# Nanobody variants against a bacterial DUF1330 protein

The target is a bacterial protein containing a DUF1330 domain, and the sequence used may cover only that domain.

Target sequence: MLTKRLTLIAALYLHAGREAEFAKFETAAAEIMGRYGGTIERRIGVAPGSGENLPYEVHILSFPDERSFQGYRTDPDLEALGDLRALAIRETVLWLGTELPAYGS

The site combines a helical stretch of the target, from E66 to A80, with strand residues L8 and E91 through L96. The binder is a nanobody, numbered sequentially along its chain rather than by an antibody scheme.

Starting binder: EVQLQASGGGLVQPGGSLRLSCAASGITVSIISTSWYRQAPGKQREVVATIFSDGSTKYQDSVEGRFTISRDMAKNTVYLQMNSLKPEDTAVYFCNAFVLRSGFKDYWGQGTQVTVSS

In silico complex, binder last:
């Protein structure tokens, strides 16, 4: 039986000047995410100056199910990256989403 | 307001059994993931058992075969049956509810002490 994937939207706000640390963290986190079938479907850089209080990046993420996301969230290797994450990321805003068909489908 | 009430801890001899209870209010246990964590003195809190919204379960390797997580939907309560207890199981046990559909929120009960000692 096919099960619809869990879709998440993440807005990532960085501490000033920490782009290199963010890239290091996200590279490691993406590898760990893959162990649980998670993927970054879209990775969007937010253009500086396009608004106020902008996130640095917006990610559209997916996981096979809630169980997989919970596994990723509590992975010991991800938890070991906590200091690097905190150095790089000021705030993360998460939303649960549903992928919708294109208009006219 | 979401509240979790953990109970059932105590002092027991090695090889003994205890049943922990986590009574929930403000949320429904059938639509969330509920976990039991434990924390021994000077150690990080660790997950020992999870029951997912679909009723499937996952256990830490060190407790698999000895502990059983279950739920009673009528009482809105999650249980941890702990058998064949070892001194290494001595810890404060906490129940946790993870509510994905309410903003990725973790809710924690107060701890209940389990002591396994001869």
């Amino acid at each position: 039986m096919l099960t619809k994937r869990l879709t998440l939207i993440a807005a990532l706000y960085l501490h000033a000047g920490r782009e290199a640390e963010f890239a290091k963290f996200e590279t490691a986190a993406a590898e760990i995410m893959g162990r649980y079938g998670g993927t970054i479907e879209r990775r969007i850089g937010v253009a500086p100056g396009s608004g106020e209080n902008l996130p640095y990046e917006v990610h559209i993420l997916s996981f096979p199910d809630e169980r997989s996301f919970q596994g990723y969230r509590t992975d010991p290797d991800l938890e070991a990256l906590g200091d690097l994450r905190a150095l790089a990321i000021r705030e993360t805003v998460l939303w649960l989403g549903t992928e919708l068909p294109a208009y006219g489908s | 307001e979401v509240q979790l009430q953990a109970s059932g801890g105590g002092l027991v001899q090695p090889g003994g059994s205890l049943r922990l209870s986590c009574a929930a209010s403000g949320i429904t246990v059938s639509i969330i993931s509920t976990s039991w964590y434990r924390q021994a003195p000077g150690k990080q809190r660790e997950v020992v058992a999870t029951i997912f919204s679909d009723g499937s379960t996952k256990y830490q390797d060190s407790v698999e075969g000895r502990f059983t997580i279950s739920r009673d939907m009528a009482k809105n309560t999650v249980y941890l049956q702990m058998n064949s207890l070892k001194p290494e199981d001595t810890a404060v046990y906490f129940c946790n509810a993870f509510v994905l559909r309410s903003g990725f929120k973790d809710y924690w009960g107060q701890g209940t002490q389990v002591t396994v000692s001869s």

All structures and all gains or losses in binding described here are computed, and none has been checked by experiment. Each variant is built on and compared with the reference, the best design up to that point. Swaps are always in the binder.

1. T57W replaces a CDR2 threonine that only grazes target R67. The score is essentially unchanged, and the swap is not kept. W57 hydrogen-bonds to target R67 through the backbone, which needs no tryptophan ring, so the added bulk seems to contribute little.

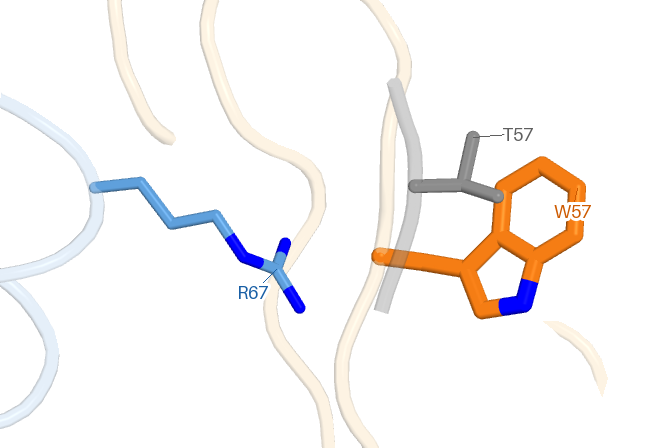
T57W beside target R67, with the old side chain in gray, the new one in orange and target residues in blue. Throughout, dashed lines are the polar contacts of just the one model drawn; some don't hold up in repeat predictions, and the text doesn't count them.

2. F98W enlarges a CDR3 ring that rests against target F69, Q70 and R73. The variant ranks lower and is dropped. It cannot be placed reliably on the target, though one possibility is that this helical surface accommodates phenylalanine more easily than the wider indole.

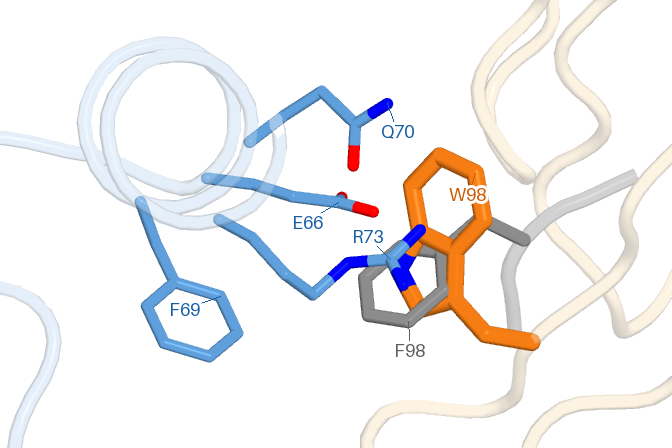
F98W with target E66, F69, Q70 and R73.

3. T57I+L100F+D106W alters the light contact with target R67, a leucine lying against target L6, E66, F69 and L96, and an aspartate paired with target R73. The result is a predicted loss, so the reference stays. No dependable binding geometry emerges. Removing the salt bridge may hurt, but the swaps cannot be judged separately.

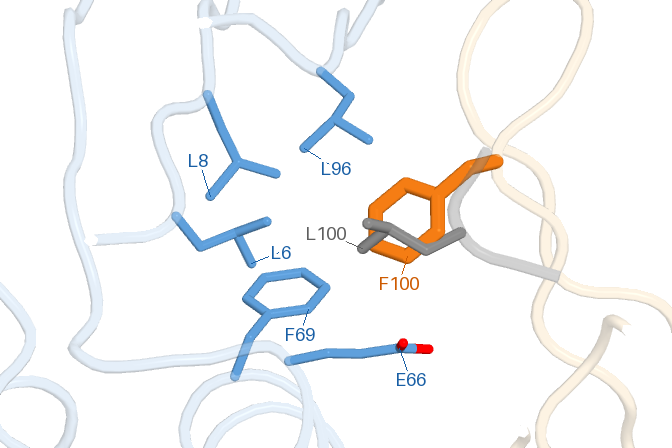
L100F with target L6, L8, E66, F69 and L96.

4. F104I trims a CDR3 ring that touches target L8, F69, L94, W95 and L96. The modelled interaction gets stronger, and this variant becomes the reference. I104 keeps to target L94 and W95, while binder S33 meets target Q70. The narrower contact does not itself explain the gain; perhaps this version of the loop settles more easily without the ring.

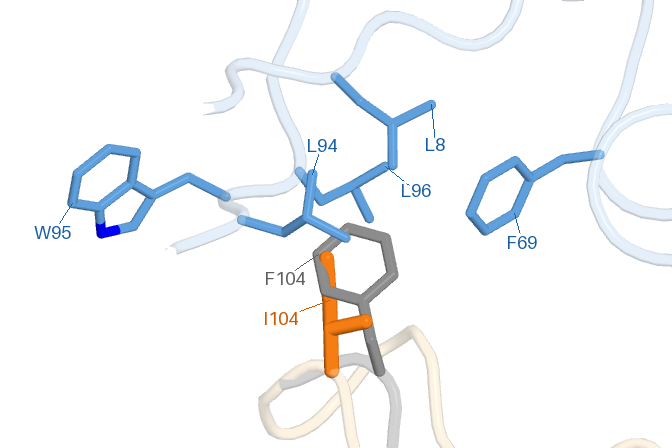
F104I with target L8, F69 and L94 to L96.

5. G103R adds a long, charged side chain where CDR3 makes no lasting contact. It is superior by the score and is carried forward. R103 lies along target V93 and W95, and binder S102 and I104 form backbone hydrogen bonds with target L96 and L94. Binder Q44 reaches target A80, although binder R101 loses a salt bridge to target E66. Arginine probably helps align the loop as an extra strand beside the target's own.

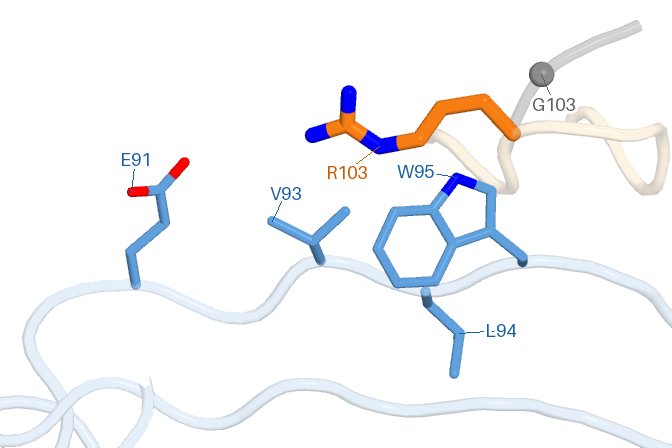
G103R with target E91, V93, L94 and W95.

6. I32R puts a positive charge at a CDR1 position with no regular partner. This variant ranks lower and is set aside. R32 forms a salt bridge with target E66, and binder R103 another with target E91, but binder Q44, N96 and L100 lose contacts with target A80, R73 and L6, respectively. In this setting the charge pairs apparently fail to offset the disturbance.

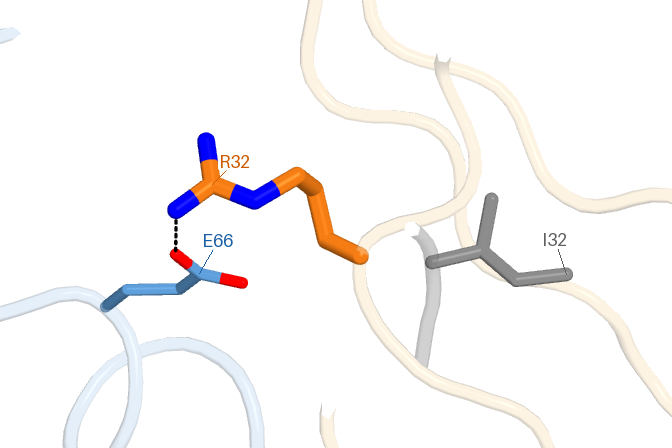
I32R with target E66.

7. L100Y replaces the leucine now touching target L6, E66 and L96. The predicted loss is large, and leucine stays. Y100 touches the same residues, while binder N96 loses its hydrogen bond to target R73. These contacts hardly account for so steep a drop; the ring may be awkward for the loop as it stands.

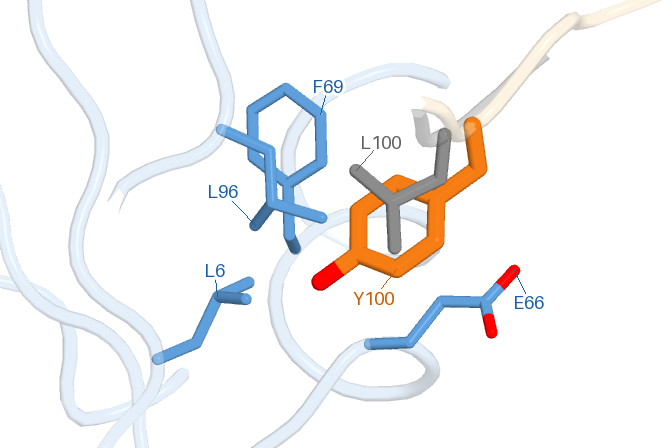
L100Y with target L6, E66, F69 and L96.

8. S102W adds bulk to a residue whose backbone bonds to that of target L96. The modelled interaction gets much weaker, so the swap is discarded. The backbone bond survives, and binder I104 even reaches target L8. The contacts offer no explanation, but a large side chain could strain this part of the loop.

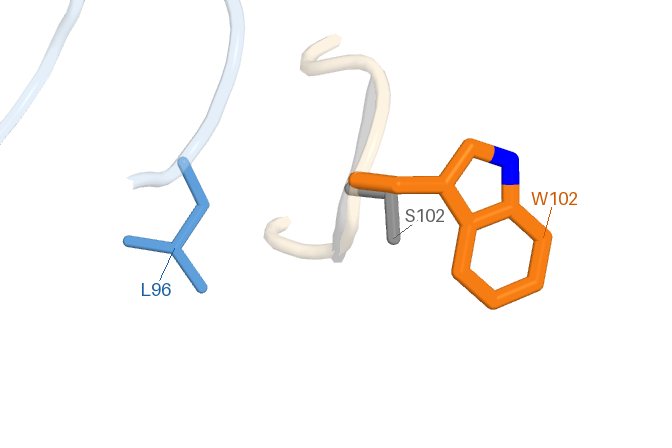
S102W with target L96.

9. K58D+L100Y+I104F changes a lysine that brushes target G71, the leucine against target L6, E66 and L96, and the isoleucine running along target L94 to L96. The variant is far inferior by the score and is not kept. The binder shifts: D58 pairs with target R67, Y100 hydrogen-bonds to target E66, and F104 meets target F69, R85 and L94 without the backbone bond. Binder contacts with target T74 and A80 also vanish, suggesting that the new interactions cost the original alignment.

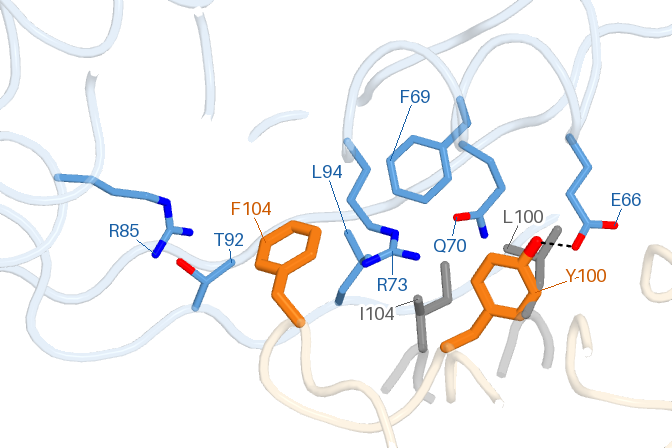
L100Y+I104F with target E66, F69, R73, R85 and L94.

10. S56H+S102M+R103Y replaces a serine hydrogen-bonded to target R67, the serine bonded to the target L96 backbone, and the arginine against target V93 and W95. It ranks lower, leaving the reference unchanged. H56 still bonds to target R67, but M102 and Y103 make no lasting contact, and binder I104 loses its backbone bond to target L94. Release of the strand pairing is the likely cause.

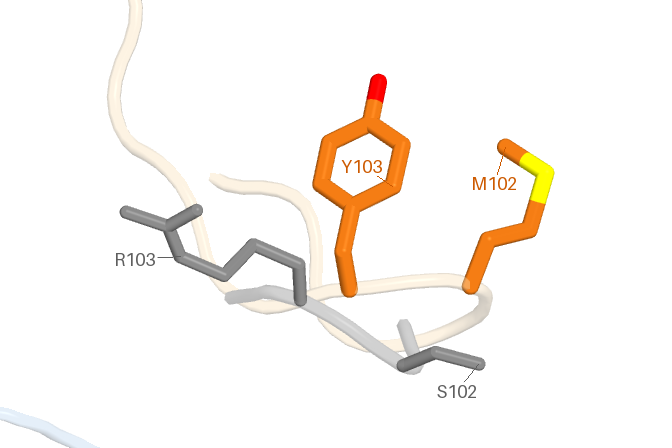
R103Y+S102M, with the old binder laid onto the new pose and no target residue close enough to draw.

11. F52V+R101S+I104L shrinks a CDR2 ring against target R67 and Q70, shortens an arginine grazing target L96, and reshapes the side chain along target L94 to L96. A large predicted loss rules it out. The complex is too uncertain to read. Weakening the helix and strand contacts together is a plausible cause, with no single swap isolated.

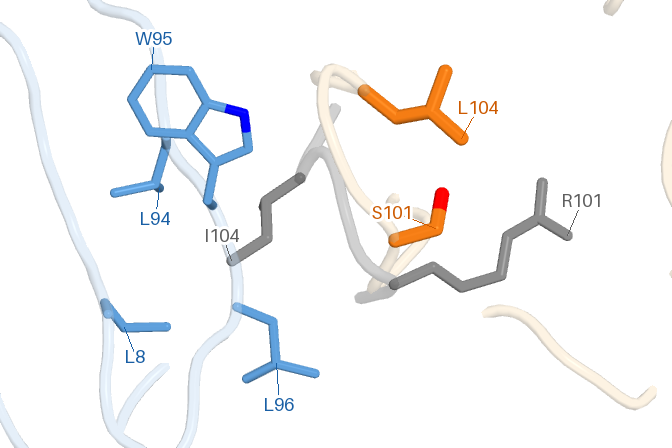
I104L+R101S laid onto the earlier design's pose, with target L8 and L94 to L96.

12. I32R+S102G+I104V changes the unengaged CDR1 isoleucine and the residues whose backbones pair with target L96 and L94. This is a predicted gain, and all three swaps enter the reference. R32 forms its salt bridge with target E66, G102 and V104 preserve the backbone pairing, and binder D106 sits against target R73. Binder L100 leaves target L6, and binder R103 leaves target W95. Since I32R alone is a loss, the smaller CDR3 residues may let the loop accommodate the new charge pair.

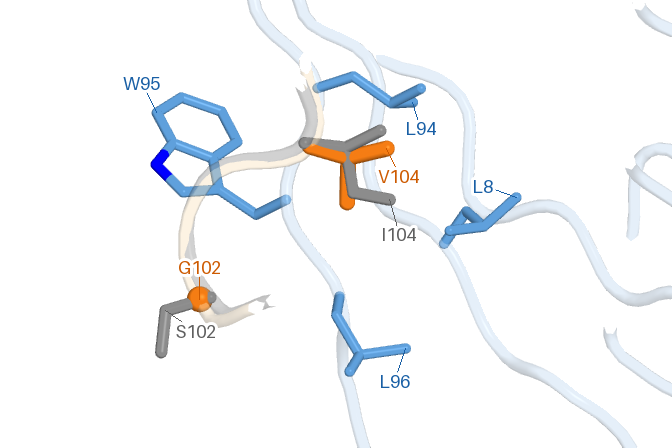
I104V+S102G with target L8 and L94 to L96.

13. S33N+S35A+G102Q alters a serine hydrogen-bonded to target Q70, another just reaching target R73, and the glycine paired with target L96. The variant ranks far lower and is dropped. No trustworthy placement is found. Trouble with a larger residue at binder position 102 would fit variants 8 and 10, but the CDR1 swaps could also be responsible.

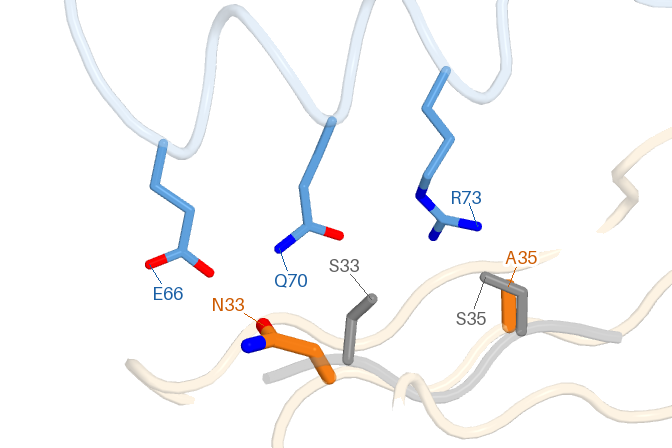
S33N+S35A laid onto the earlier design's pose, with target E66, Q70 and R73.

14. N96Y+V104W+D106Q replaces binder residues that make a hydrogen bond and a salt bridge to target R73, along with the valine beside target L94 to L96. The modelled interaction weakens sharply, and the reference holds. The arrangement of the complex is unresolved. Disturbing these polar partners of the arginine while adding large rings may be more than the interface can absorb.

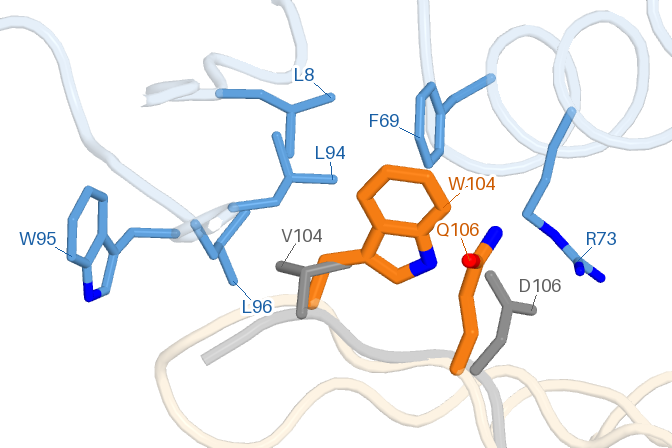
V104W+D106Q laid onto the earlier design's pose, with target L8, F69, R73 and L94 to L96.

15. L100Y is tried in the loop that now carries G102 and V104, where the leucine touches target E66 and L96. It is inferior by the score and is not adopted. Y100 adds contact with target F69, but binder D106 lies less snugly against target R73. As in variant 7, tyrosine alone seems to unsettle contacts around that arginine.

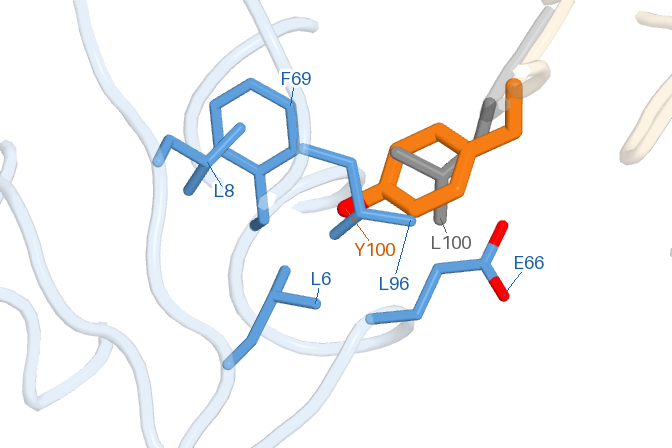
L100Y with target L6, L8, E66, F69 and L96.

16. F98W+G102S+D106F changes the ring against target F69, Q70 and R73, the glycine paired with target L96, and the aspartate bridging to target R73. The outcome is a predicted loss, and none of the swaps is kept. W98 moves toward target E66, and S102 merely grazes target W95. F106 touches target F69 and R73 but cannot form a salt bridge. The added aromatic surface probably fails to replace the lost polar bonds.

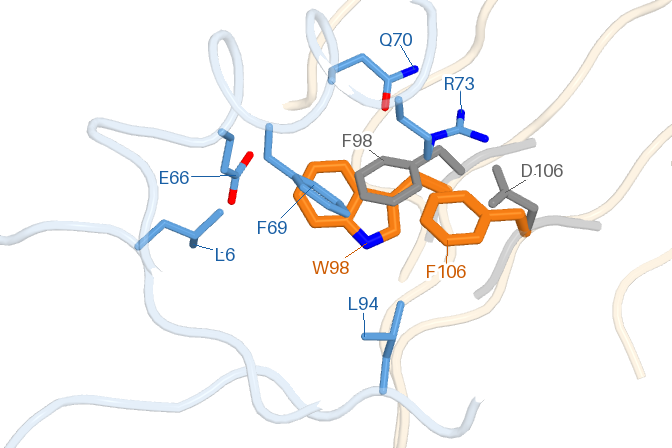
F98W+D106F with target E66, F69, Q70, R73 and L94.

17. F98W+G102S+V104F alters the same helix-facing ring and backbone-paired glycine, plus the valine along target L94 to L96. It ranks far lower and is discarded. W98 extends to target L94, and F104 reaches target L8 while keeping its backbone bond, but S102 lacks the bond to target L96. The enlarged side chains both touch target L94 and may crowd each other.

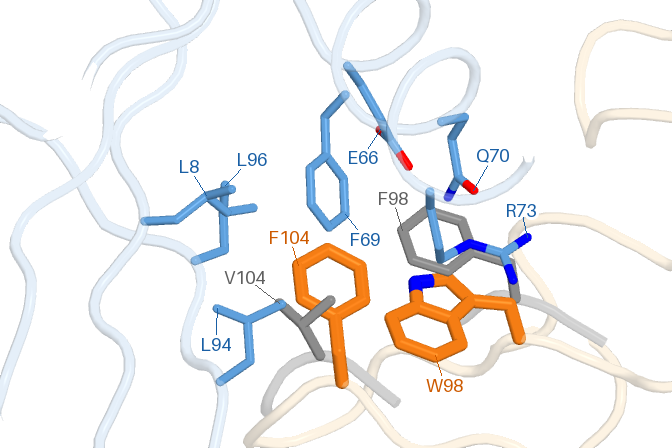
V104F+F98W with target L8, F69, Q70, R73, L94 and L96.

18. D54N+L100D+R101H neutralizes an aspartate paired with target R67, puts a charge on the leucine position against target E66 and L96, and replaces the arginine grazing target L96. The modelled interaction gets weaker, so the reference stands. N54 and H101 have no stable partners, D100 scarcely reaches target L96, and binder S33 and S56 lose their hydrogen bonds. An aspartate likely suits neither the hydrophobic patch nor nearby target E66, though the lost salt bridge may matter too.

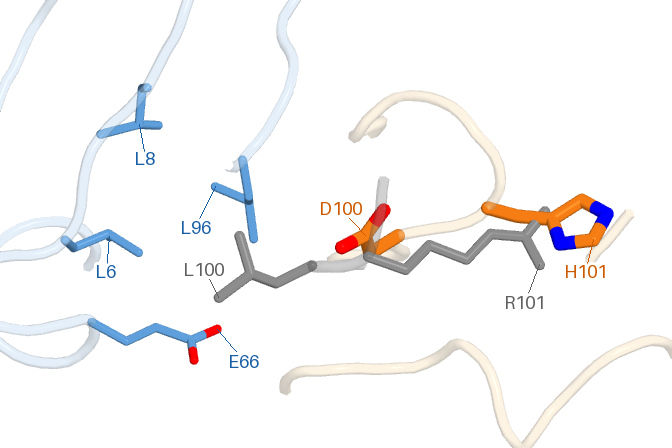
L100D+R101H with target L6, L8, E66 and L96.

19. K58D+L100Y+V104F changes a lysine now without a steady partner, the leucine against target E66 and L96, and the valine along target L94 to L96. The variant is superior by the score and becomes the reference. D58 only brushes target R67. Y100 lies against target W95 and L96 and hydrogen-bonds to the latter's backbone, while F104 contacts target L8, F69, L94 and L96 and keeps its strand pairing. Binder G102 trades its bond to target L96 for one to W95, and binder R103 bonds to target E91 and the T92 backbone. Variant 9 differs only in having I32 and S102, so R32, G102 or both appear to make this combination workable.

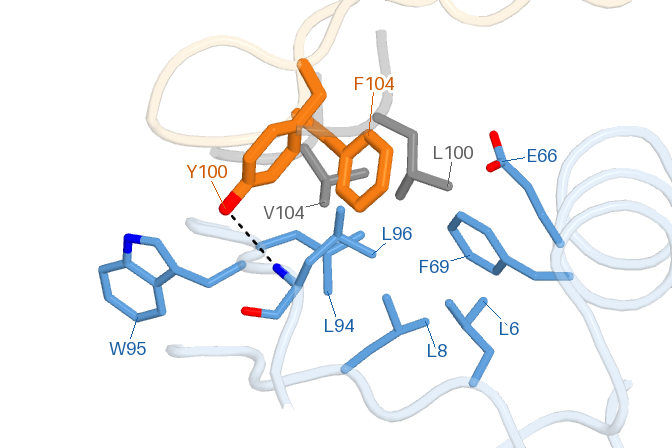
V104F+L100Y with target L8, F69, L94, W95 and L96.

The best design overall is variant 19, which ranks far above the start and has a confidently predicted interface. It carries I32R+K58D+L100Y+S102G+G103R, with position 104 back at phenylalanine.

Final binder: EVQLQASGGGLVQPGGSLRLSCAASGITVSIRSTSWYRQAPGKQREVVATIFSDGSTDYQDSVEGRFTISRDMAKNTVYLQMNSLKPEDTAVYFCNAFVYRGRFKDYWGQGTQVTVSS

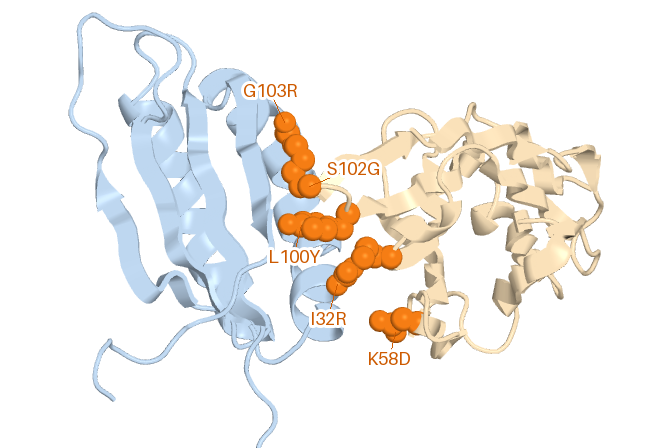
The whole final complex, with the target in pale blue, the binder in pale orange and side chains that differ from the start as orange spheres.

The predictions favor a CDR3 that runs alongside the target's E91 to L96 strand and bonds to its backbone. Arginine at binder position 103 is a gain on its own, offering a long stem for target V93 and, in the final design, a charge for target E91. Position 102 does best small, with glycine in the top designs. Position 104 suits a hydrophobic residue that preserves the backbone bond to target L94. Isoleucine or valine serves alongside binder L100, while the F104 and Y100 pair is favored only in the design that also has R32 and G102.

On the helical side, the favored designs keep phenylalanines at binder positions 52 and 98 against target R67, F69, Q70 and R73. Complementary charges surround them: binder D106 pairs with target R73, R45 with target E79 and, given a suitable CDR3, R32 with target E66. Binder S33 and S56 supply hydrogen bonds to target Q70 and R67, and framework Q44 and V47 cover target A80 and T74.

The predictions argue against tryptophan at binder position 98, bulk at 102 and tyrosine at 100 on its own. Removing the charge at 106 or adding one at 100 also looks unfavorable, although those swaps appear only in combinations. An extra salt bridge or ring contact is no guarantee of a predicted gain here, especially when it comes at the expense of the strand pairing.